The target was a DUF448 domain-containing protein from Desulfovibrio, possibly a single domain of it.

Target sequence: MPRREDDAAPHVPMRMCVICRERRHKATLSRHVKDEQGNLIIDATMTRPGRGWYVCDRPECLTRFAKFRPGARRKGGKNV

Its binding site combined helices, strands and loops, with nonpolar side chains lying among polar and charged ones. The binder was a 116-residue nanobody.

Starting sequence: QVQLQESGGGLVQAGGSLRLSCAASGNISSFLYIGWYRQAPGKEREFVAGILGDLTLYADSVKGRFTISRDNAKNTVYLQMNSLKPEDTAVYYCAARLRGSEDVYWGQGTQVTVSS

Predicted starting complex, target first:
């Protein structure tokens, strides 16, 4: 009986969804990067330089992602 | 593979409207992402609008003027472009990515020219 570990793709990239914080195959996530104004825009080709934010396509995650603001945290608490 | 065909481009006066269509082969409900990019002469291709799952996304330069939508039964995505400006002049490309793949598919493009 063949085992899937024997067919392993040892370089399957994983990334964390910024909303639910679960690790998922990169190919199931969308990558987003900051534009000049600091807003997140989709990087459909996954080739733009800079830090990427990944999100899964679950409706709960996408709904929350629409209001997500990277790096906009206040000291001592959650805000924005 | 996936084939994308844009239509609806043309010449329009500033302040006018156009609706672009992107017809896809296969079932667009299987796409992780489908949307629009544009490239003006001498510039890099830039994001315009897209659908990611149920989320619609827009570049700041088109918010309030452009609306993206889809019709799954027709395997077609639309870009309604209102209040057009000369700066919107570009070749508009449809782009898509299937779930579980890093491959991106592009259409051949449709020209939009906005005269002042």
């Amino acid at each position: 009986m063949p085992r899937r570990e024997d067919d392993a793709a040892p370089h399957v990239p994983m990334r964390m969804c910024v909303i639910c914080r679960e690790r998922r195959h990169k190919a199931t996530l969308s990558r987003h990067v900051k534009d000049e104004q600091g807003n997140l825009i989709i990087d459909a080709t996954m080739t733009r330089p800079g830090r990427g934010w990944y999100v899964c396509d679950r409706p709960e995650c996408l709904t929350r992602f629409a209001k997500f603001r990277p790096g906009a945290r206040r000291k001592g608490g959650k805000n924005v | 593979q996936v084939q994308l065909q844009e239509s609806g481009g043309g010449l329009v006066q500033a302040g006018g409207s156009l609706r672009l269509s992107c017809a896809a082969s296969g079932n667009i409900s299987s796409f992780l992402y489908i949307g629009w990019y544009r490239q003006a002469p001498g510039k890099e291709r830039e994001f315009v609008a897209g659908i990611l799952g149920d989320l619609t996304l827009y570049a700041d330069s088109v918010k309030g003027r452009f609306t993206i939508s889809r019709d799954n039964a027709k395997n077609t995505v639309y870009l309604q472009m209102n209040s057009l400006k000369p700066e919107d002049t570009a070749v508009y490309y449809c782009a898509a990515r299937l779930r579980g793949s890093e491959d991106v598919y592009w259409g051949q493009g449709t020209q939009v020219t906005v005269s002042s």

Numbering is sequential along each chain and follows no antibody scheme. All structures and effects on binding came from computation, not experiment. Each round altered the best design so far, the incumbent, and only improvements were carried forward.

## Round 1: Position 52

With Leu52→Phe in CDR2, the binder's engagement with the target was predicted to be severely impaired. Leucine had nestled against target Ser30, Ile42 and Leu62, whereas the variant could not be placed reliably. A rigid aromatic ring may have been too large for that space.

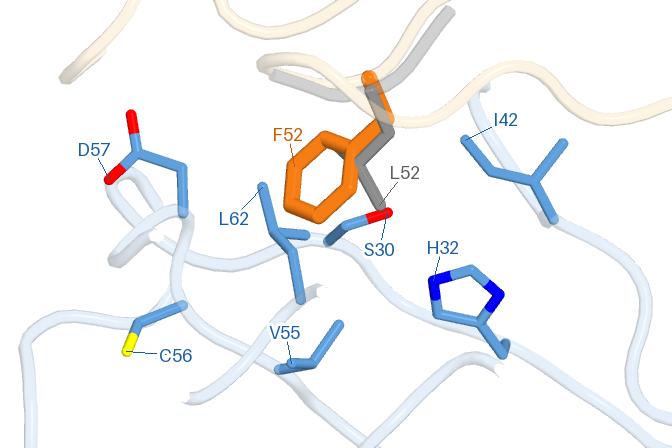
Leu52→Phe near target Ser30, Ile42 and Leu62, with the old side chain gray, the new one orange and target residues blue. Only one of the repeated predictions is pictured each time, with dashes for its possible hydrogen bonds; some don't hold up in repeat predictions, and the text doesn't count them.

## Round 2: Position 54

The computed effect of Asp54→Ile in CDR2 was an improvement in binding, and the change was kept. Aspartate had only grazed target Leu62, while isoleucine lay against both Pro59 and Leu62. This nonpolar helical surface probably suited a hydrocarbon better than a carboxylate, which is costly to remove from water.

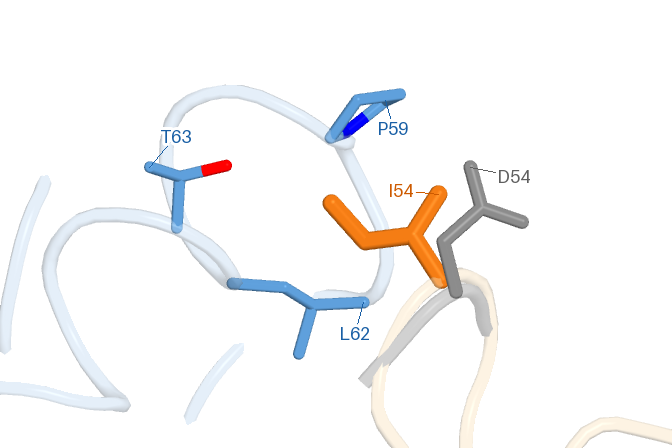
Asp54→Ile beside target Pro59, Leu62 and Thr63.

## Round 3: Position 100

The Gly100→Leu variant showed greatly reduced predicted binding. The CDR3 glycine had formed a backbone-to-backbone hydrogen bond with target Ala27. No dependable arrangement emerged with leucine, so the contacts left the loss unexplained.

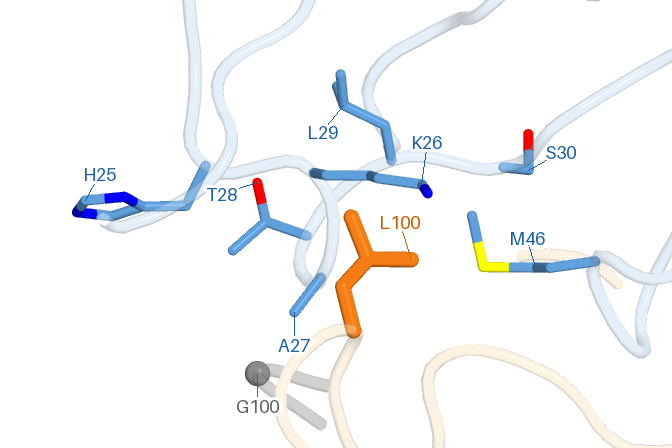
Gly100→Leu, overlaid on the incumbent's pose, near target Ala27 and Thr28.

## Round 4: Position 33

When the binder took on Tyr33→Glu in CDR1, its modelled engagement was enhanced, making this the incumbent. Tyrosine had rested on target Ile42 and Ala44; glutamate instead hydrogen-bonded to Ser30.

Elsewhere, binder Phe47, Asp60 and Val104 gained contacts with target Ile41, Gln37 and Ala44, respectively. Binder Tyr37 lost its packing and hydrogen bond to target Ala44, and binder Asp60 no longer lay near the like-charged target Asp35. The benefit may have come from the new bond, this wider adjustment, or both.

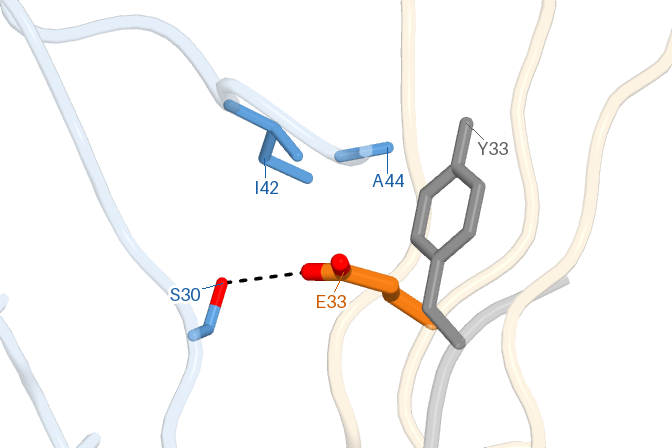
Tyr33→Glu with target Ser30, Ile42 and Ala44.

## Round 5: Position 101

Judged against the incumbent, the predicted effect of Ser101→Phe in CDR3 was about neutral. Both side chains merely brushed target Ala27, so the ring apparently found little to cover. Binder Arg97 gained a contact with target Ala44, without evident benefit.

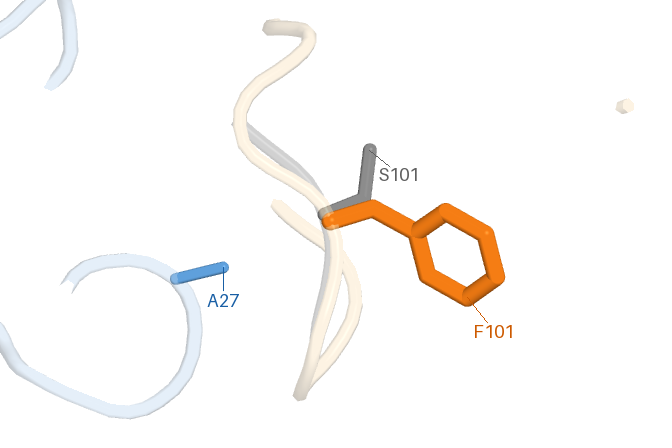
Ser101→Phe beside target Ala27.

## Round 6: Positions 52, 59 and 97

The Leu52→Arg/Ala59→Ser/Arg97→Gly variant showed far weaker computed binding and had no reliable placement. In the incumbent, Leu52 met target Ser30 and Leu62, Ala59 in CDR2 skimmed target Ile41, and Arg97 in CDR3 hydrogen-bonded to the target backbone at Ala27 and Leu29. Burying a charge or removing those bonds could each have been costly, but the effects were not separated.

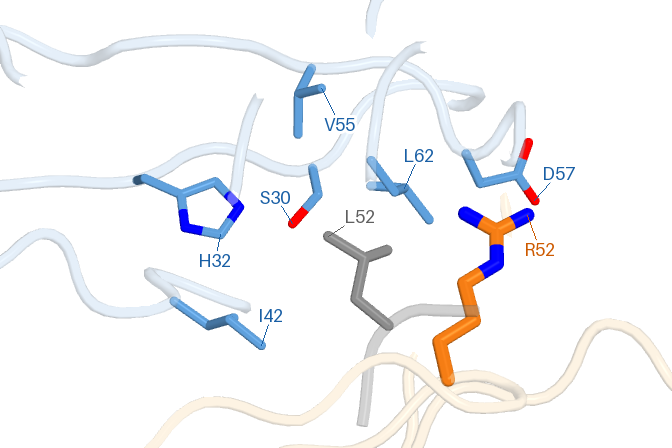
Leu52→Arg, overlaid on the incumbent's pose, near target Ser30 and Leu62.

## Round 7: Positions 54, 59 and 102

With Ile54→Phe/Ala59→Met/Glu102→Tyr, engagement was predicted to be enhanced, and all three changes were retained. In CDR3, Tyr102 reached target Lys26, Ala27 and Met46, where glutamate had met only Ala27. Phe54 covered target Pro59, Leu62 and Thr63, as isoleucine had in the incumbent. Met59 lightly touched target Asp35 as well as Ile41, and binder Glu33 gained contact with target Ala44. The broad tyrosine ring was a plausible contributor, though it was not tested alone.

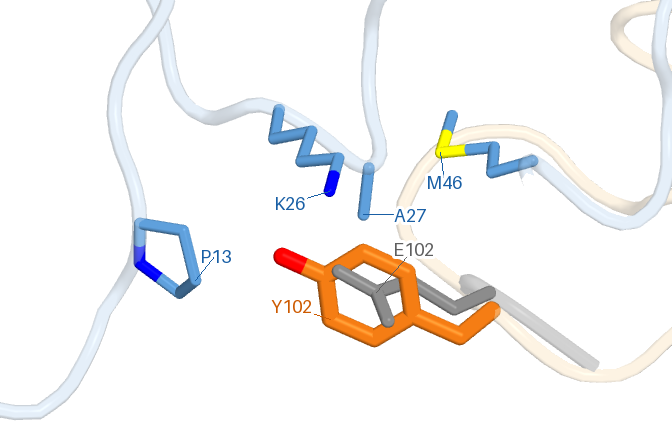
Glu102→Tyr with target Lys26, Ala27 and Met46.

## Round 8: Positions 52, 54 and 97

The modelled effect of Leu52→Ala/Phe54→Ser/Arg97→Met was a large reduction in binding, with no trustworthy complex. The changes shrank two side chains that had gathered around target Leu62 and removed the group that bonded to the Ala27 and Leu29 backbone. Any of these losses could have contributed.

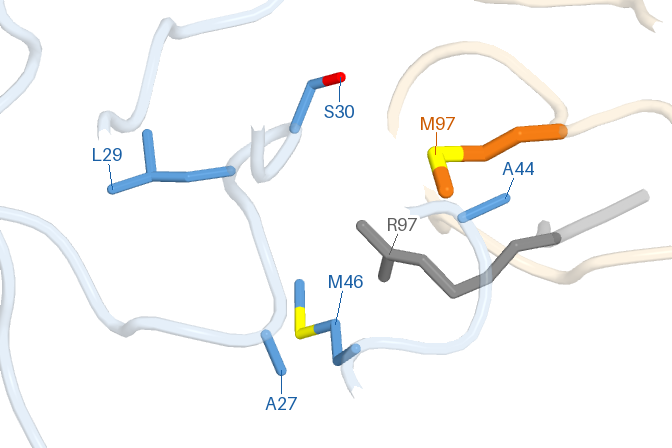
Arg97→Met near target Ala27, Leu29 and Met46.

## Round 9: Position 97

The Arg97→Gln variant showed sharply reduced predicted binding. Glutamine lost arginine's hydrogen bonds to the target backbone at Ala27 and Leu29 and only skirted Ala27, Ala44 and Met46. Binder Glu33 and Val104 also lost contact with target Ala44 and Thr45, respectively. Although glutamine can donate hydrogen bonds, arginine's reach and charged guanidinium group appeared to matter here.

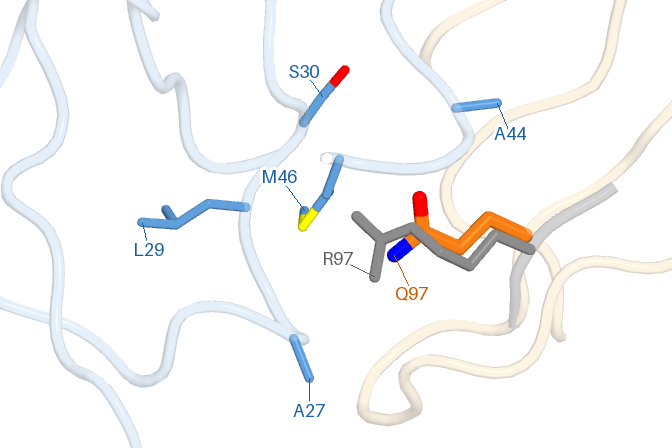
Arg97→Gln with target Ala27, Leu29, Ala44 and Met46.

## Round 10: Positions 32, 99 and 100

After Leu32→Met/Arg99→Lys/Gly100→Trp, computed engagement was roughly preserved, and the incumbent stood. In CDR1, Met32 kept target Leu29 and Ser30 but exchanged Asp57 for Thr28. In CDR3, Lys99 maintained the salt bridge to target Asp57 and touched Thr28. Trp100 retained the backbone bond to target Ala27 while leaning on His25 and Thr28, so bulk alone seemed unlikely to explain the earlier leucine result.

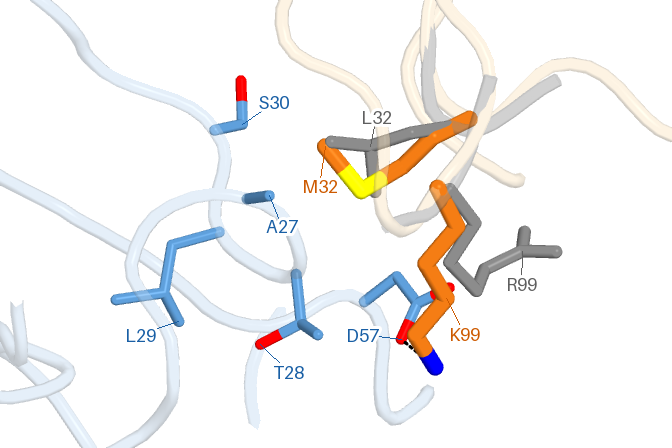
Leu32→Met/Arg99→Lys near target Thr28, Leu29, Ser30 and Asp57.

## Round 11: Positions 33, 55 and 99

The predicted effect of Glu33→Ser/Leu55→Phe/Arg99→Gln was a steep fall in binding, and the variant's placement was uncertain. The replaced residues had supplied, respectively, a hydrogen bond to target Ser30, CDR2 packing against Ala66 and the salt bridge to Asp57. Shorter reach, crowding or lost charge were all possible causes.

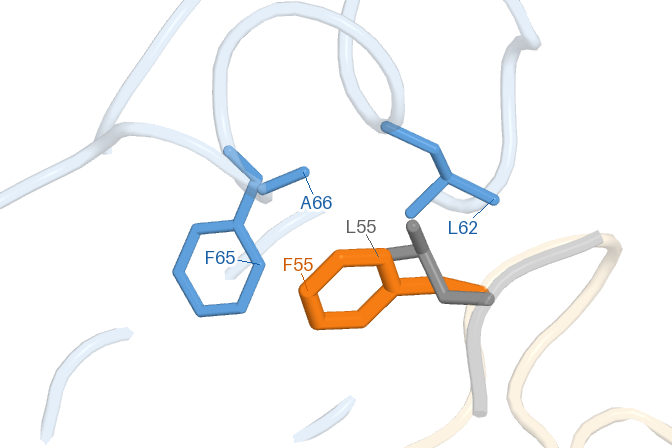
Leu55→Phe, overlaid on the incumbent's pose, near target Leu62, Phe65 and Ala66.

## Round 12: Position 57

The Leu57→Val variant showed essentially unchanged modelled binding and was not kept. Valine preserved this CDR2 position's contact with target Ile42 and added Ile41, suggesting that either branched hydrocarbon suited the nonpolar strand.

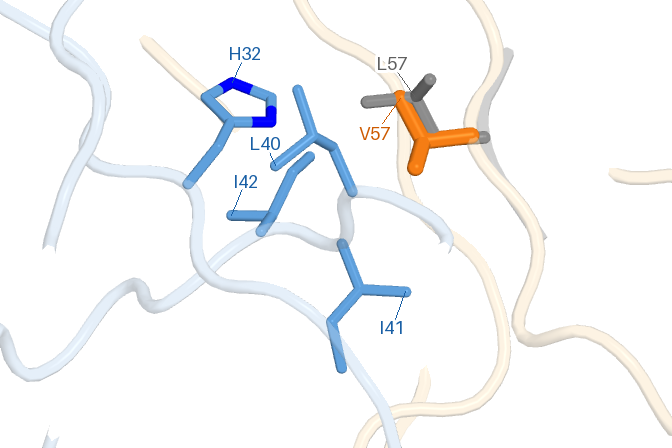
Leu57→Val beside target Ile41 and Ile42.

## Round 13: Position 100

With Gly100→Ala, engagement was expected to stay about the same. Alanine made only glancing contact with target Ala27 and Thr28, without glycine's backbone bond, and binder Leu32 lost contact with target Leu29. That bond therefore seemed dispensable in this setting.

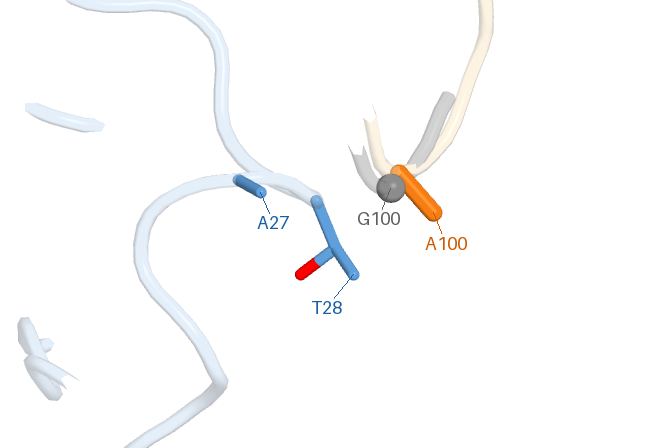
Gly100→Ala beside target Ala27 and Thr28.

## Round 14: Positions 32, 33 and 100

The computed effect of Leu32→Met/Glu33→Asp/Gly100→Thr was a reduction in binding. Met32 and Thr100 kept their predecessors' contacts, and each added target Thr28. Asp33 still met target Ile42 but lost the Ser30 hydrogen bond and the Ala44 contact. Aspartate, one methylene shorter than glutamate, was a likely cause, although it was not isolated.

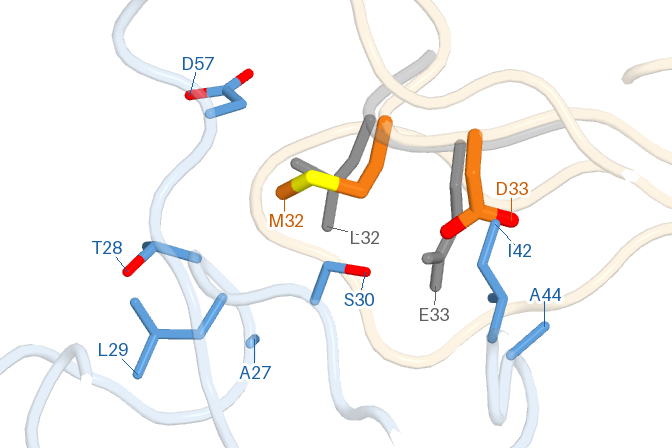
Leu32→Met/Glu33→Asp with target Thr28, Ser30, Ile42 and Ala44.

## Round 15: Positions 54, 59 and 102

The Phe54→Thr/Met59→Ala/Tyr102→Asp variant showed reduced predicted binding. Where the two rings had packed, Thr54 scarcely reached target Leu62, and Asp102 just brushed target Lys26 and Ala27. Ala59 made no consistent contact, and binder Leu32 lost target Ser30. Diminished packing at both aromatic positions offered a reasonable explanation.

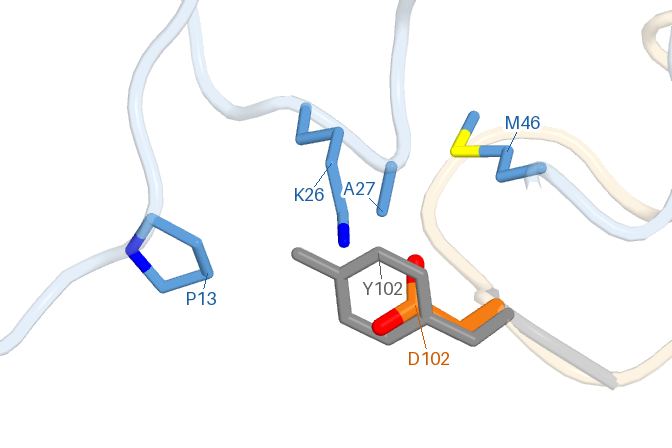
Tyr102→Asp near target Lys26, Ala27 and Met46.

## Round 16: Position 54

When the binder took on Phe54→Ile, its modelled engagement was largely preserved, and phenylalanine stayed. Isoleucine held target Pro59 and Leu62 but not Thr63. A ring thus seemed unnecessary here, which pointed to the other changes in round 7, most plausibly Tyr102, as the source of that gain.

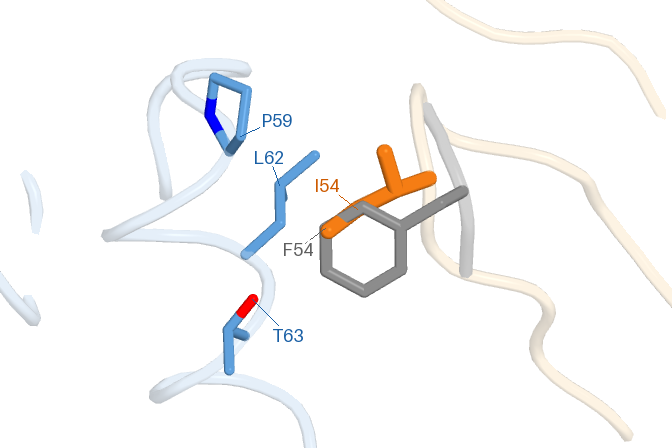
Phe54→Ile beside target Pro59, Leu62 and Thr63.

## Round 17: Position 50

The predicted effect of Gly50→Val in CDR2 was weaker binding. Valine pressed against target Ile42, which glycine had hardly touched, but binder Glu33, Phe47 and Leu57 lost target Ala44, Ile41 and Ile42, respectively. Binder Asp60 also returned near the like-charged target Asp35. The added bulk may have displaced neighbouring contacts.

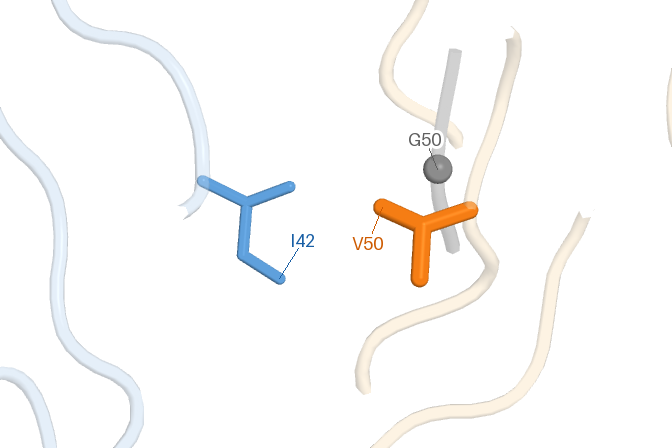
Gly50→Val beside target Ile42.

## Final design

The best design arose in round 7 and carried Tyr33→Glu/Asp54→Phe/Ala59→Met/Glu102→Tyr. Its predicted binding was far better than that of the starting nanobody, and its interface was modelled with confidence.

Final sequence: QVQLQESGGGLVQAGGSLRLSCAASGNISSFLEIGWYRQAPGKEREFVAGILGFLTLYMDSVKGRFTISRDNAKNTVYLQMNSLKPEDTAVYYCAARLRGSYDVYWGQGTQVTVSS

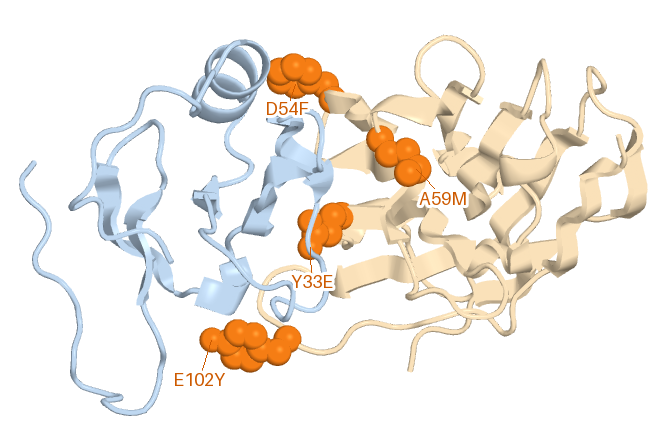
The final complex, with the target pale blue, the binder pale orange and side chains that differ from the start as orange spheres.

## What the predictions favored

The predictions favored a binder with arginine at 97, bonded to the target's Ala27 and Leu29 backbone, and nonpolar CDR2 side chains around target Leu62: leucine at 52 and isoleucine or phenylalanine at 54. They also favored glutamate at 33, within reach of target Ser30. Combined changes gave less direct support to tyrosine at 102, against target Lys26, Ala27 and Met46, and to a positive charge at 99, opposite target Asp57. Leucine or valine served at 57.

The single changes to avoid were phenylalanine at 52, glutamine at 97, valine at 50 and leucine at 100, although that last position tolerated some other residues. Small polar side chains at 54 also appeared unfavorable. Added contacts alone did not ensure better predicted binding, particularly when existing ones were lost in exchange.